Researcher: The target is the SCP-like protein from Ancylostoma caninum: MLSKVVILFLCVGNSLAKGISCDGGTLTRAVRLEIIKQHRLQSHILKWDCELEKKAASAFDKLDDGEVDTDKIKIDSRHVNDYTYLSHGDMKTDVEGALYYWSKKQDLKSYENMIDPKNQNIGCAYKFVEPMGHLVCIYV
The starting minibinder is: SKAQQLYVHADVDLEKADKLAGTKTKGKVVEAKAKLAEAEALIDEAEANGGDKDLYKQAYKLLLQVMTLIRQVIDIEAALNN

Predicted complex (target, then binder):
């Protein structure tokens, strides 16, 4: 009697509430979803790739002693976006700030990665080292 | 370079912090301006020496100190206005 209707509601609810999970990533499920949504607002549909997220995190290996090192990613730097700025004290806000900065064409290469239809996959990593927030995204 | 990118942010944000500064924070602004000028000189020297990576790293570390001072000015002034 009630079981078919309850199953349908549960399935719909789960579809509407889903985030994007990765094992061992530096982002939360909700933040990965936000990154995907921001690209969809620019008419660019990307699939999250957890292996790209792991590769992006390698840019942080020596961050405590210096700067983000995108050469550690071992992918053509034209496919890598990075942003370092004063942290707002919150990962989601820092990530949104980076996406906003790139979307305003402050760095044309970074904007082009966000909109290039040849890019079908994305993975990003985030790290805070006081007082800075750091975001790196790989587009493939 | 990362040092040049951070320099642009530091320069803009220090101007904003300078406008916010009061009696308790003007010393931090003076210190930050001195470090910003030193970082600029290191960047110029690095460029003149074929992109010397050690000079860029020194400039970047100074710029991180500038950003820390800017954060301190902002936080102290916000607390004083509450």
């Amino acid at each position: 009697m009630l079981s078919k209707v309850v199953i349908l509601f549960l399935c719909v609810g789960n579809s509407l509430a889903k985030g994007i999970s990765c094992d061992g990533g530096t982002l939360t499920r909700a933040v990965r979803l936000e990154i995907i949504k921001q690209h969809r607002l620019q008419s660019h549909i990307l699939k999250w790739d957890c292996e790209l997220e792991k590769k992006a995190a390698s840019a942080f290996d020596k961050l405590d002693d210096g700067e983000v090192d995108t050469d550690k990613i071992k992918i053509d730097s034209r496919h890598v976006n990075d942003y370092t700025y004063l942290s707002h004290g919150d990962m989601k806000t820092d990530v949104e700030g980076a996406l906003y900065y790139w979307s305003k064409k402050q760095d044309l290469k970074s904007y082009e990665n966000m909109i290039d239809p040849k890019n079908q996959n994305i993975g990003c990593a985030y790290k805070f080292v006081e007082p800075m927030g750091h975001l790196v995204c790989i587009y493939v | 370079s990362k040092a040049q990118q951070l320099y642009v942010h530091a320069d803009v944000d220090l101007e904003k912090a300078d406008k916010l500064a009061g009696t308790k924070t003007k010393g931090k602004v003076v210190e930050a301006k001195a470090k910003l000028a030193e970082a600029e000189a290191l960047i110029d020297e690095a460029e003149a020496n074929g992109g010397d990576k050690d000079l860029y790293k020194q400039a970047y570390k100074l710029l991180l100190q500038v950003m820390t001072l800017i954060r301190q000015v902002i936080d102290i002034e916000a607390a004083l206005n509450n």

Modeller: All structures and binding outcomes here are computed rather than measured.

Researcher: The first candidate is K24E+Y60F+R71K. Binder Tyr60 packs against target Glu67, Arg71 touches target Leu86 and hydrogen-bonds to the Ser87 backbone, and Lys24 has no steady contact. Which way does predicted binding move?

Modeller: Sharply upward, making this the parent. Phe60 rests on target Val68 and Thr84, Lys71 meets target Leu86 and Pro131, and Glu24 stays free. Shedding the hydroxyl may suit Phe60's less polar surroundings, but no swap is isolated.

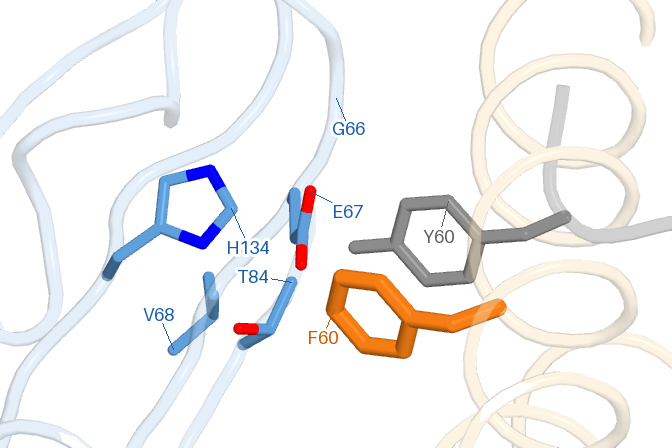
Y60F near target Glu67, Val68 and Thr84, with the old side chain gray, the new orange and target residues blue. The close-ups each come from a single predicted structure, whose polar contacts are dashed; a bond that most other predictions lack is treated as absent in the text.

Researcher: On helix 3, Met67 packs against target Tyr85, Leu86 and Met132. Is M67F a stronger predicted binder than the parent?

Modeller: Yes, stronger, and it carries forward. Phe67 keeps those partners, and its flat ring probably covers this hydrophobic patch better.

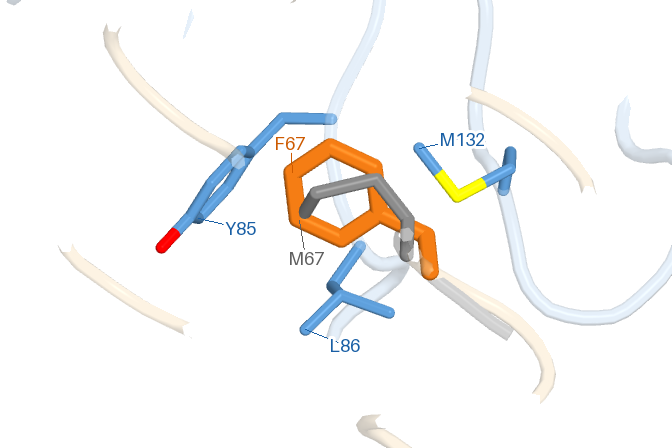
M67F beside target Tyr85, Leu86 and Met132.

Researcher: Nearby, Leu64 touches target Gly66 and Met132. Does L64M push predicted affinity up or down?

Modeller: Far down, with no reliable binding pose. The spot may need leucine's compact, branched shape.

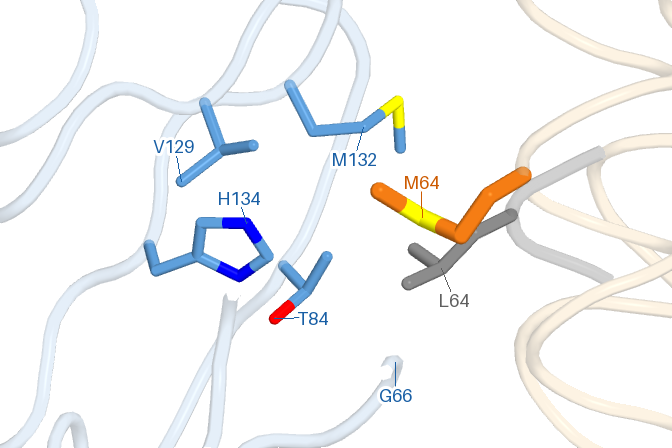
L64M near target Gly66, Met132 and His134.

Researcher: On helix 1, His9 lies against target Tyr85 and Tyr101. Say what H9F does to the modelled interaction.

Modeller: It tightens it, giving a new parent. Phe9 keeps both tyrosines and also packs against target Tyr83. This aromatic cluster seems to prefer a nonpolar ring.

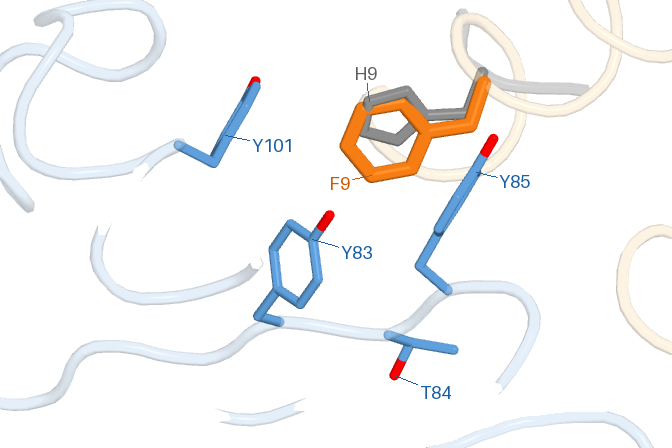
H9F among target Tyr83, Tyr85 and Tyr101.

Researcher: Is predicted binding diminished when F9Q puts an amide among those tyrosines?

Modeller: Yes, greatly. Gln9 hydrogen-bonds to target Tyr83 and touches Tyr85 but loses Tyr101. The bond apparently cannot replace the ring's packing.

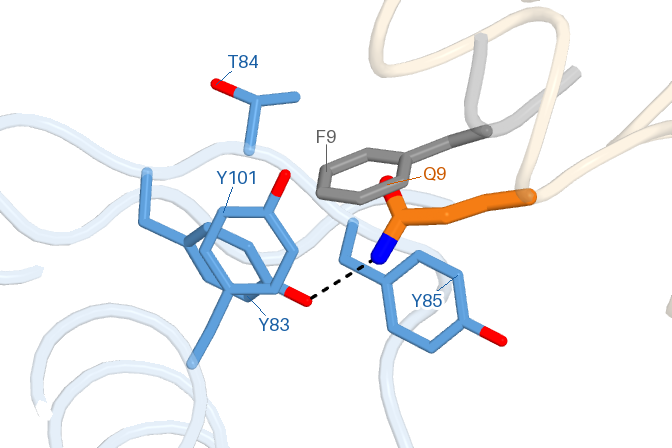
F9Q among target Tyr83, Tyr85 and Tyr101.

Researcher: Binder Gln5 grazes the target around Asp82 and Tyr101, Leu6 packs against target Thr84, and Thr68 brushes target Pro131. Describe the predicted affinity after Q5I+L6S+T68V.

Modeller: It falls steeply. Val68 packs against target Pro131 and Ile5 remains peripheral, while Ser6 has no steady partner. Losing leucine's packing is a plausible cause, though the swaps are not separated.

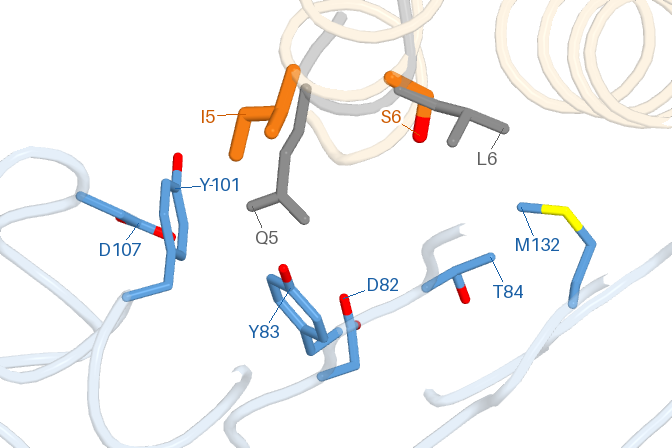
Q5I+L6S near target Asp82, Thr84 and Tyr101.

Researcher: F9Y adds a hydroxyl to the ring within the target's tyrosine cluster. In which direction does it push predicted binding?

Modeller: Downward. Tyr9 keeps the same partners, so contacts alone do not explain it. Partly burying the hydroxyl may be costly.

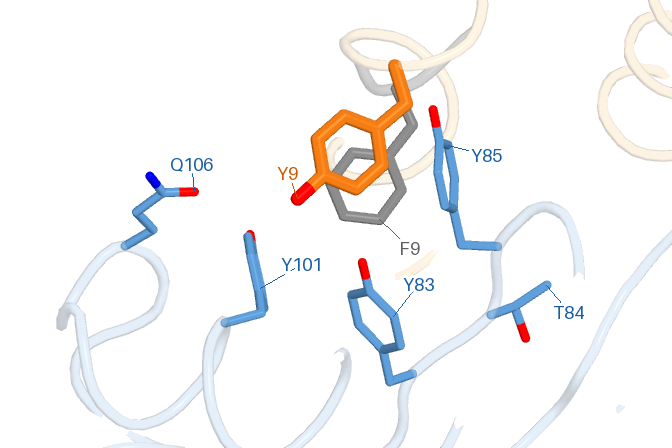
F9Y near target Tyr83, Tyr85, Tyr101 and Gln106.

Researcher: F9R+F67H replaces both Phe9 at the target's tyrosines and Phe67 at its Leu86 and Met132 patch. Is it predicted to bind more strongly?

Modeller: No, far more weakly, without a credible pose. Both hydrophobic contacts become polar, and either could be responsible.

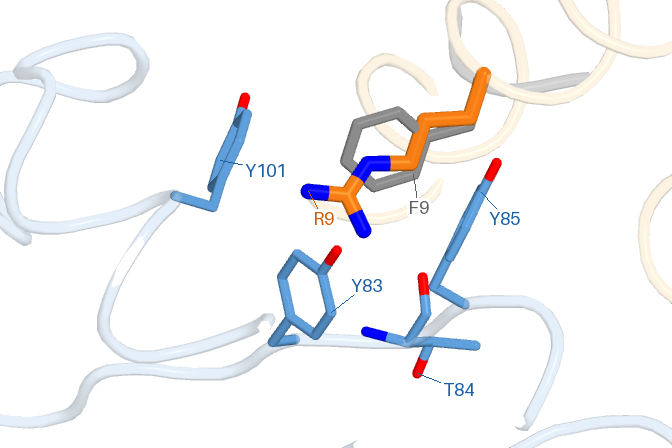
F9R overlaid on the parent's pose, by target Tyr83, Tyr85 and Tyr101.

Researcher: Phe60 rests on target Val68 and Thr84, and Phe67 on its patch. I'd welcome your opinion on whether F60M+F67D sends predicted affinity up or down.

Modeller: Far down, and the pose is uncertain. A carboxylate probably suits the hydrophobic patch poorly, but Met60's share is unknown.

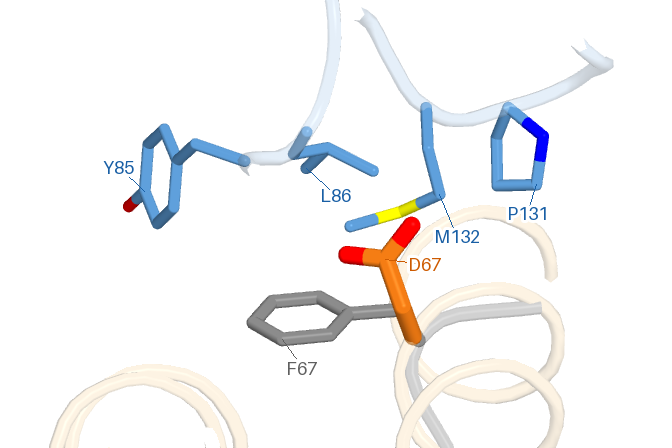
F67D overlaid on the parent's pose, by target Tyr85, Leu86 and Met132.

Researcher: On helix 1, Gln5 only skims the target and Glu15 has no lasting contact. What does Q5P+E15R do to the modelled interaction?

Modeller: It tightens it, and this becomes the parent. Pro5 just brushes target Tyr101 and Arg15 has no steady partner, so the contacts leave the gain unexplained.

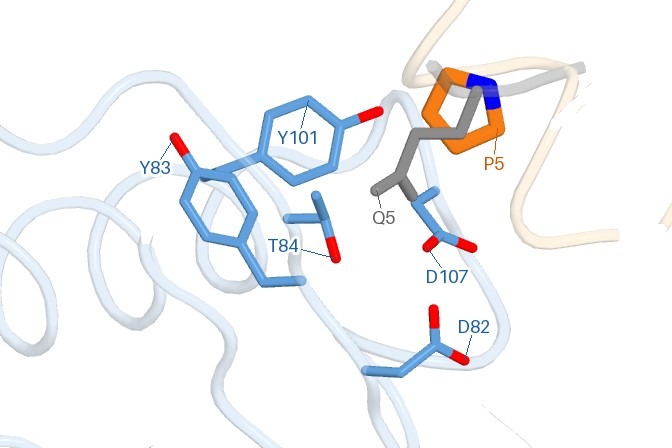
Q5P near target Asp82, Tyr83 and Tyr101.

Researcher: Binder Asp13 packs against target Tyr85 and hydrogen-bonds to it. Does D13S diminish predicted binding?

Modeller: Yes, it does. Ser13 hardly reaches the tyrosine and is probably too short to hold the bond.

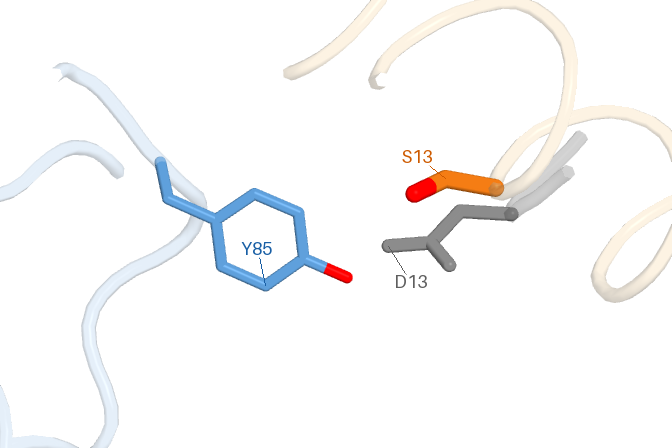
D13S beside target Tyr85.

Researcher: Besides Asp13's bond, Lys53 forms a salt bridge with target Asp71, while Asp54 is free. How does predicted affinity change with D13E+K53E+D54E?

Modeller: It holds about steady, so the parent stays. Glu13 preserves the bond to target Tyr85, and neither Glu53 nor Glu54 engages the target. The salt bridge appears dispensable here.

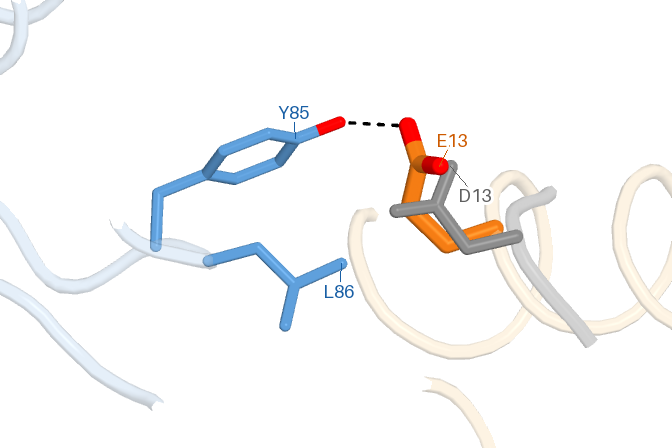
D13E beside target Tyr85 and Leu86.

Researcher: D13E+D44E+N82Q changes Asp13 at target Tyr85, plus binder Asp44 and Asn82, which lack steady contacts. Where does it push predicted binding?

Modeller: Nowhere; it stays roughly put. Glu13 again bonds to the tyrosine and the others remain free, suggesting either carboxylate serves at position 13.

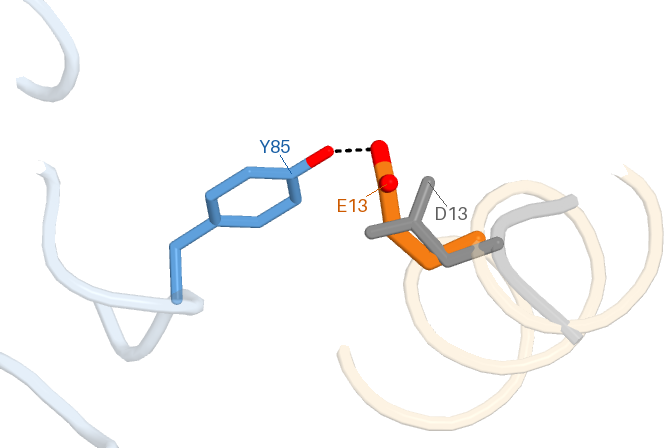
D13E beside target Tyr85.

Researcher: Is N82Q alone, at the binder's free C-terminus, a stronger predicted binder?

Modeller: No, about equivalent. Gln82 is also clear of the target, so the extra length probably has nothing to act on.

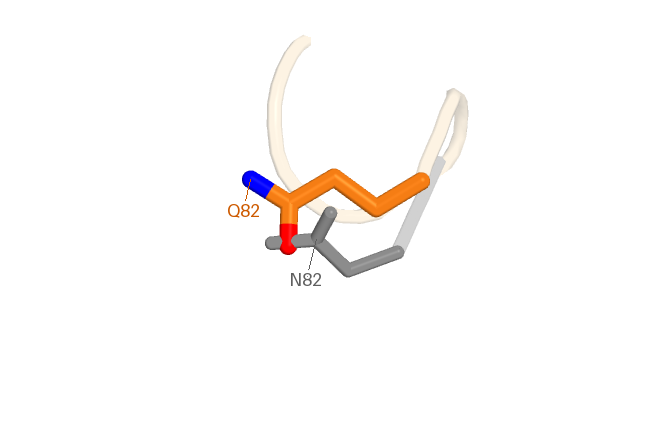
N82Q, with no target residue close enough to draw.

Researcher: Consider D13V+K53R+F67V, where Asp13 holds target Tyr85, Lys53 pairs with target Asp71 and Phe67 covers the patch. Is predicted affinity up or down?

Modeller: Far down, with no dependable pose. Valine can supply neither aspartate's hydrogen bond nor phenylalanine's surface, and both losses may contribute.

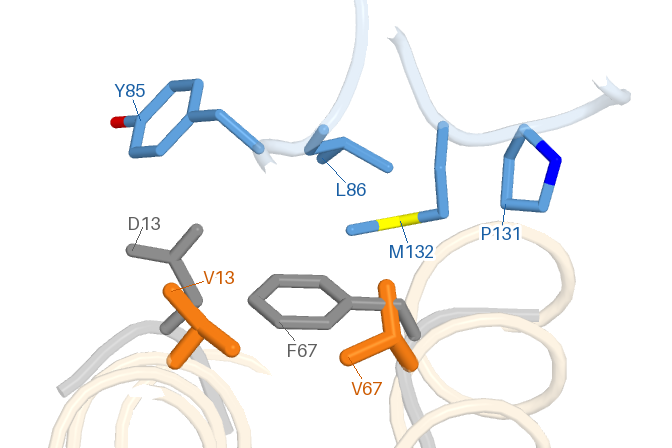
F67V+D13V near target Tyr85, Leu86 and Met132.

Researcher: Say what F67L does to the modelled interaction, given the ring's contacts with target Tyr85, Leu86 and Met132.

Modeller: It loosens it greatly. Leu67 touches the same residues, but binder Lys2 and Leu6 change partners, hinting at a shifted fit. Hydrophobicity alone seems insufficient.

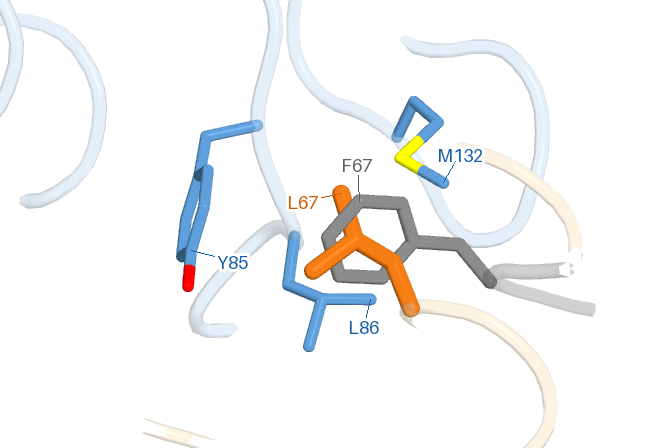
F67L beside target Tyr85, Leu86 and Met132.

Researcher: Lys71 on helix 3 lies against target Pro131. Is predicted binding diminished by K71W?

Modeller: Yes, severely. Trp71 still touches the proline, so the contacts give no clear reason. This edge may favor a flexible, positive side chain over a bulky ring.

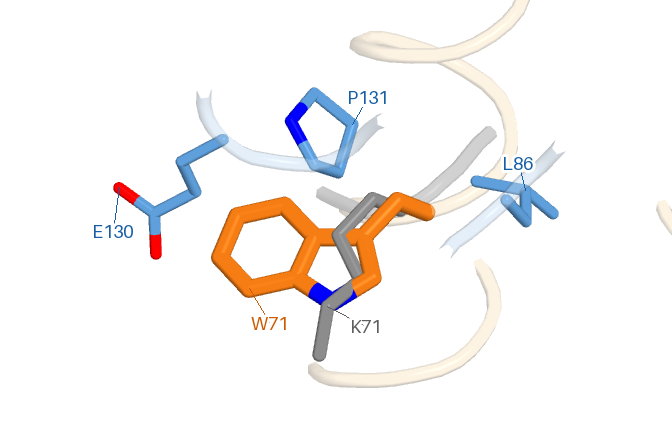
K71W near target Leu86, Glu130 and Pro131.

Researcher: Phe9 spans target Tyr83, Tyr85 and Tyr101. Describe the change in predicted affinity from F9N.

Modeller: It falls sharply. Asn9 retains only target Tyr85, and is probably too small and polar for the cluster.

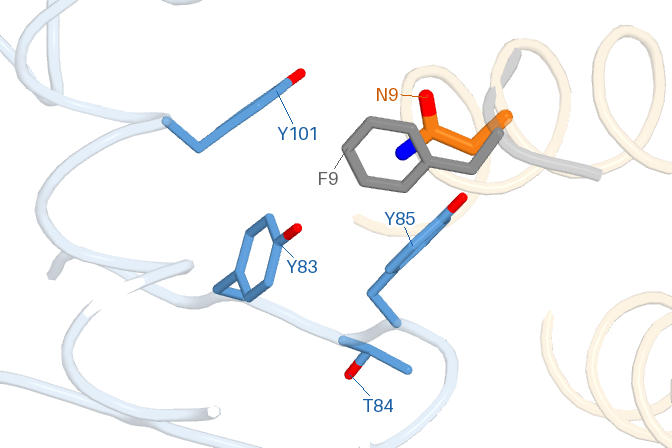
F9N among target Tyr83, Tyr85 and Tyr101.

Researcher: D13R reverses the charge of the residue bonded to target Tyr85. Which way does predicted binding go?

Modeller: Steeply downward, with no trustworthy pose. Arginine is long and donates hydrogen bonds, whereas the tyrosine hydroxyl seems to want an acceptor.

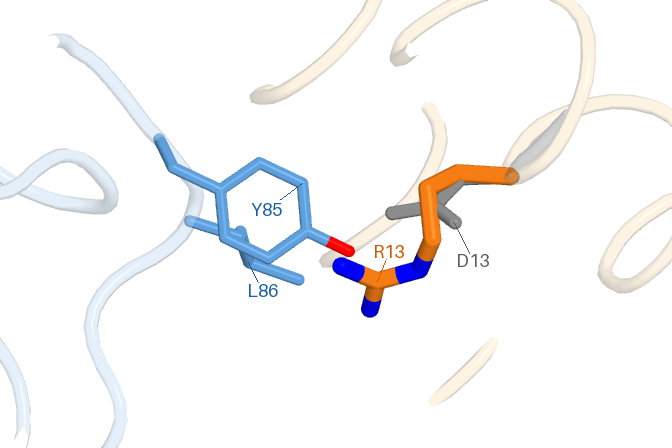
D13R overlaid on the parent's pose, by target Tyr85 and Leu86.

Researcher: Which design is best overall?

Modeller: The one carrying Q5P+H9F+E15R+K24E+Y60F+M67F+R71K, predicted to bind far better than the start: SKAQPLYVFADVDLRKADKLAGTETKGKVVEAKAKLAEAEALIDEAEANGGDKDLYKQAFKLLLQVFTLIKQVIDIEAALNN

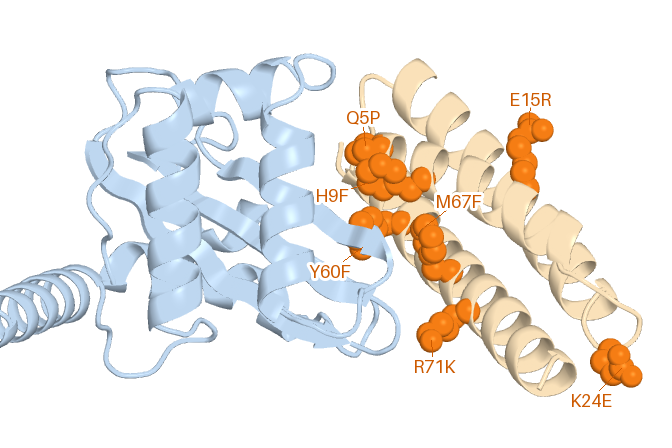
The final complex, with the target pale blue, the binder pale orange and changed side chains as orange spheres.

Researcher: What does this target want from a binder?

Modeller: The predictions favor phenylalanine at binder position 9, among target Tyr83, Tyr85 and Tyr101, and at 67, against target Tyr85, Leu86 and Met132. They also favor leucine at 64 and a carboxylate at 13 to hydrogen-bond with target Tyr85. Phe60, Leu6 and Lys71 look worth keeping, though the first two change only alongside other swaps. The Lys53 salt bridge seems optional.

They disfavor polar side chains at 9, even tyrosine, along with leucine at 67, methionine at 64, serine or arginine at 13, and tryptophan at 71.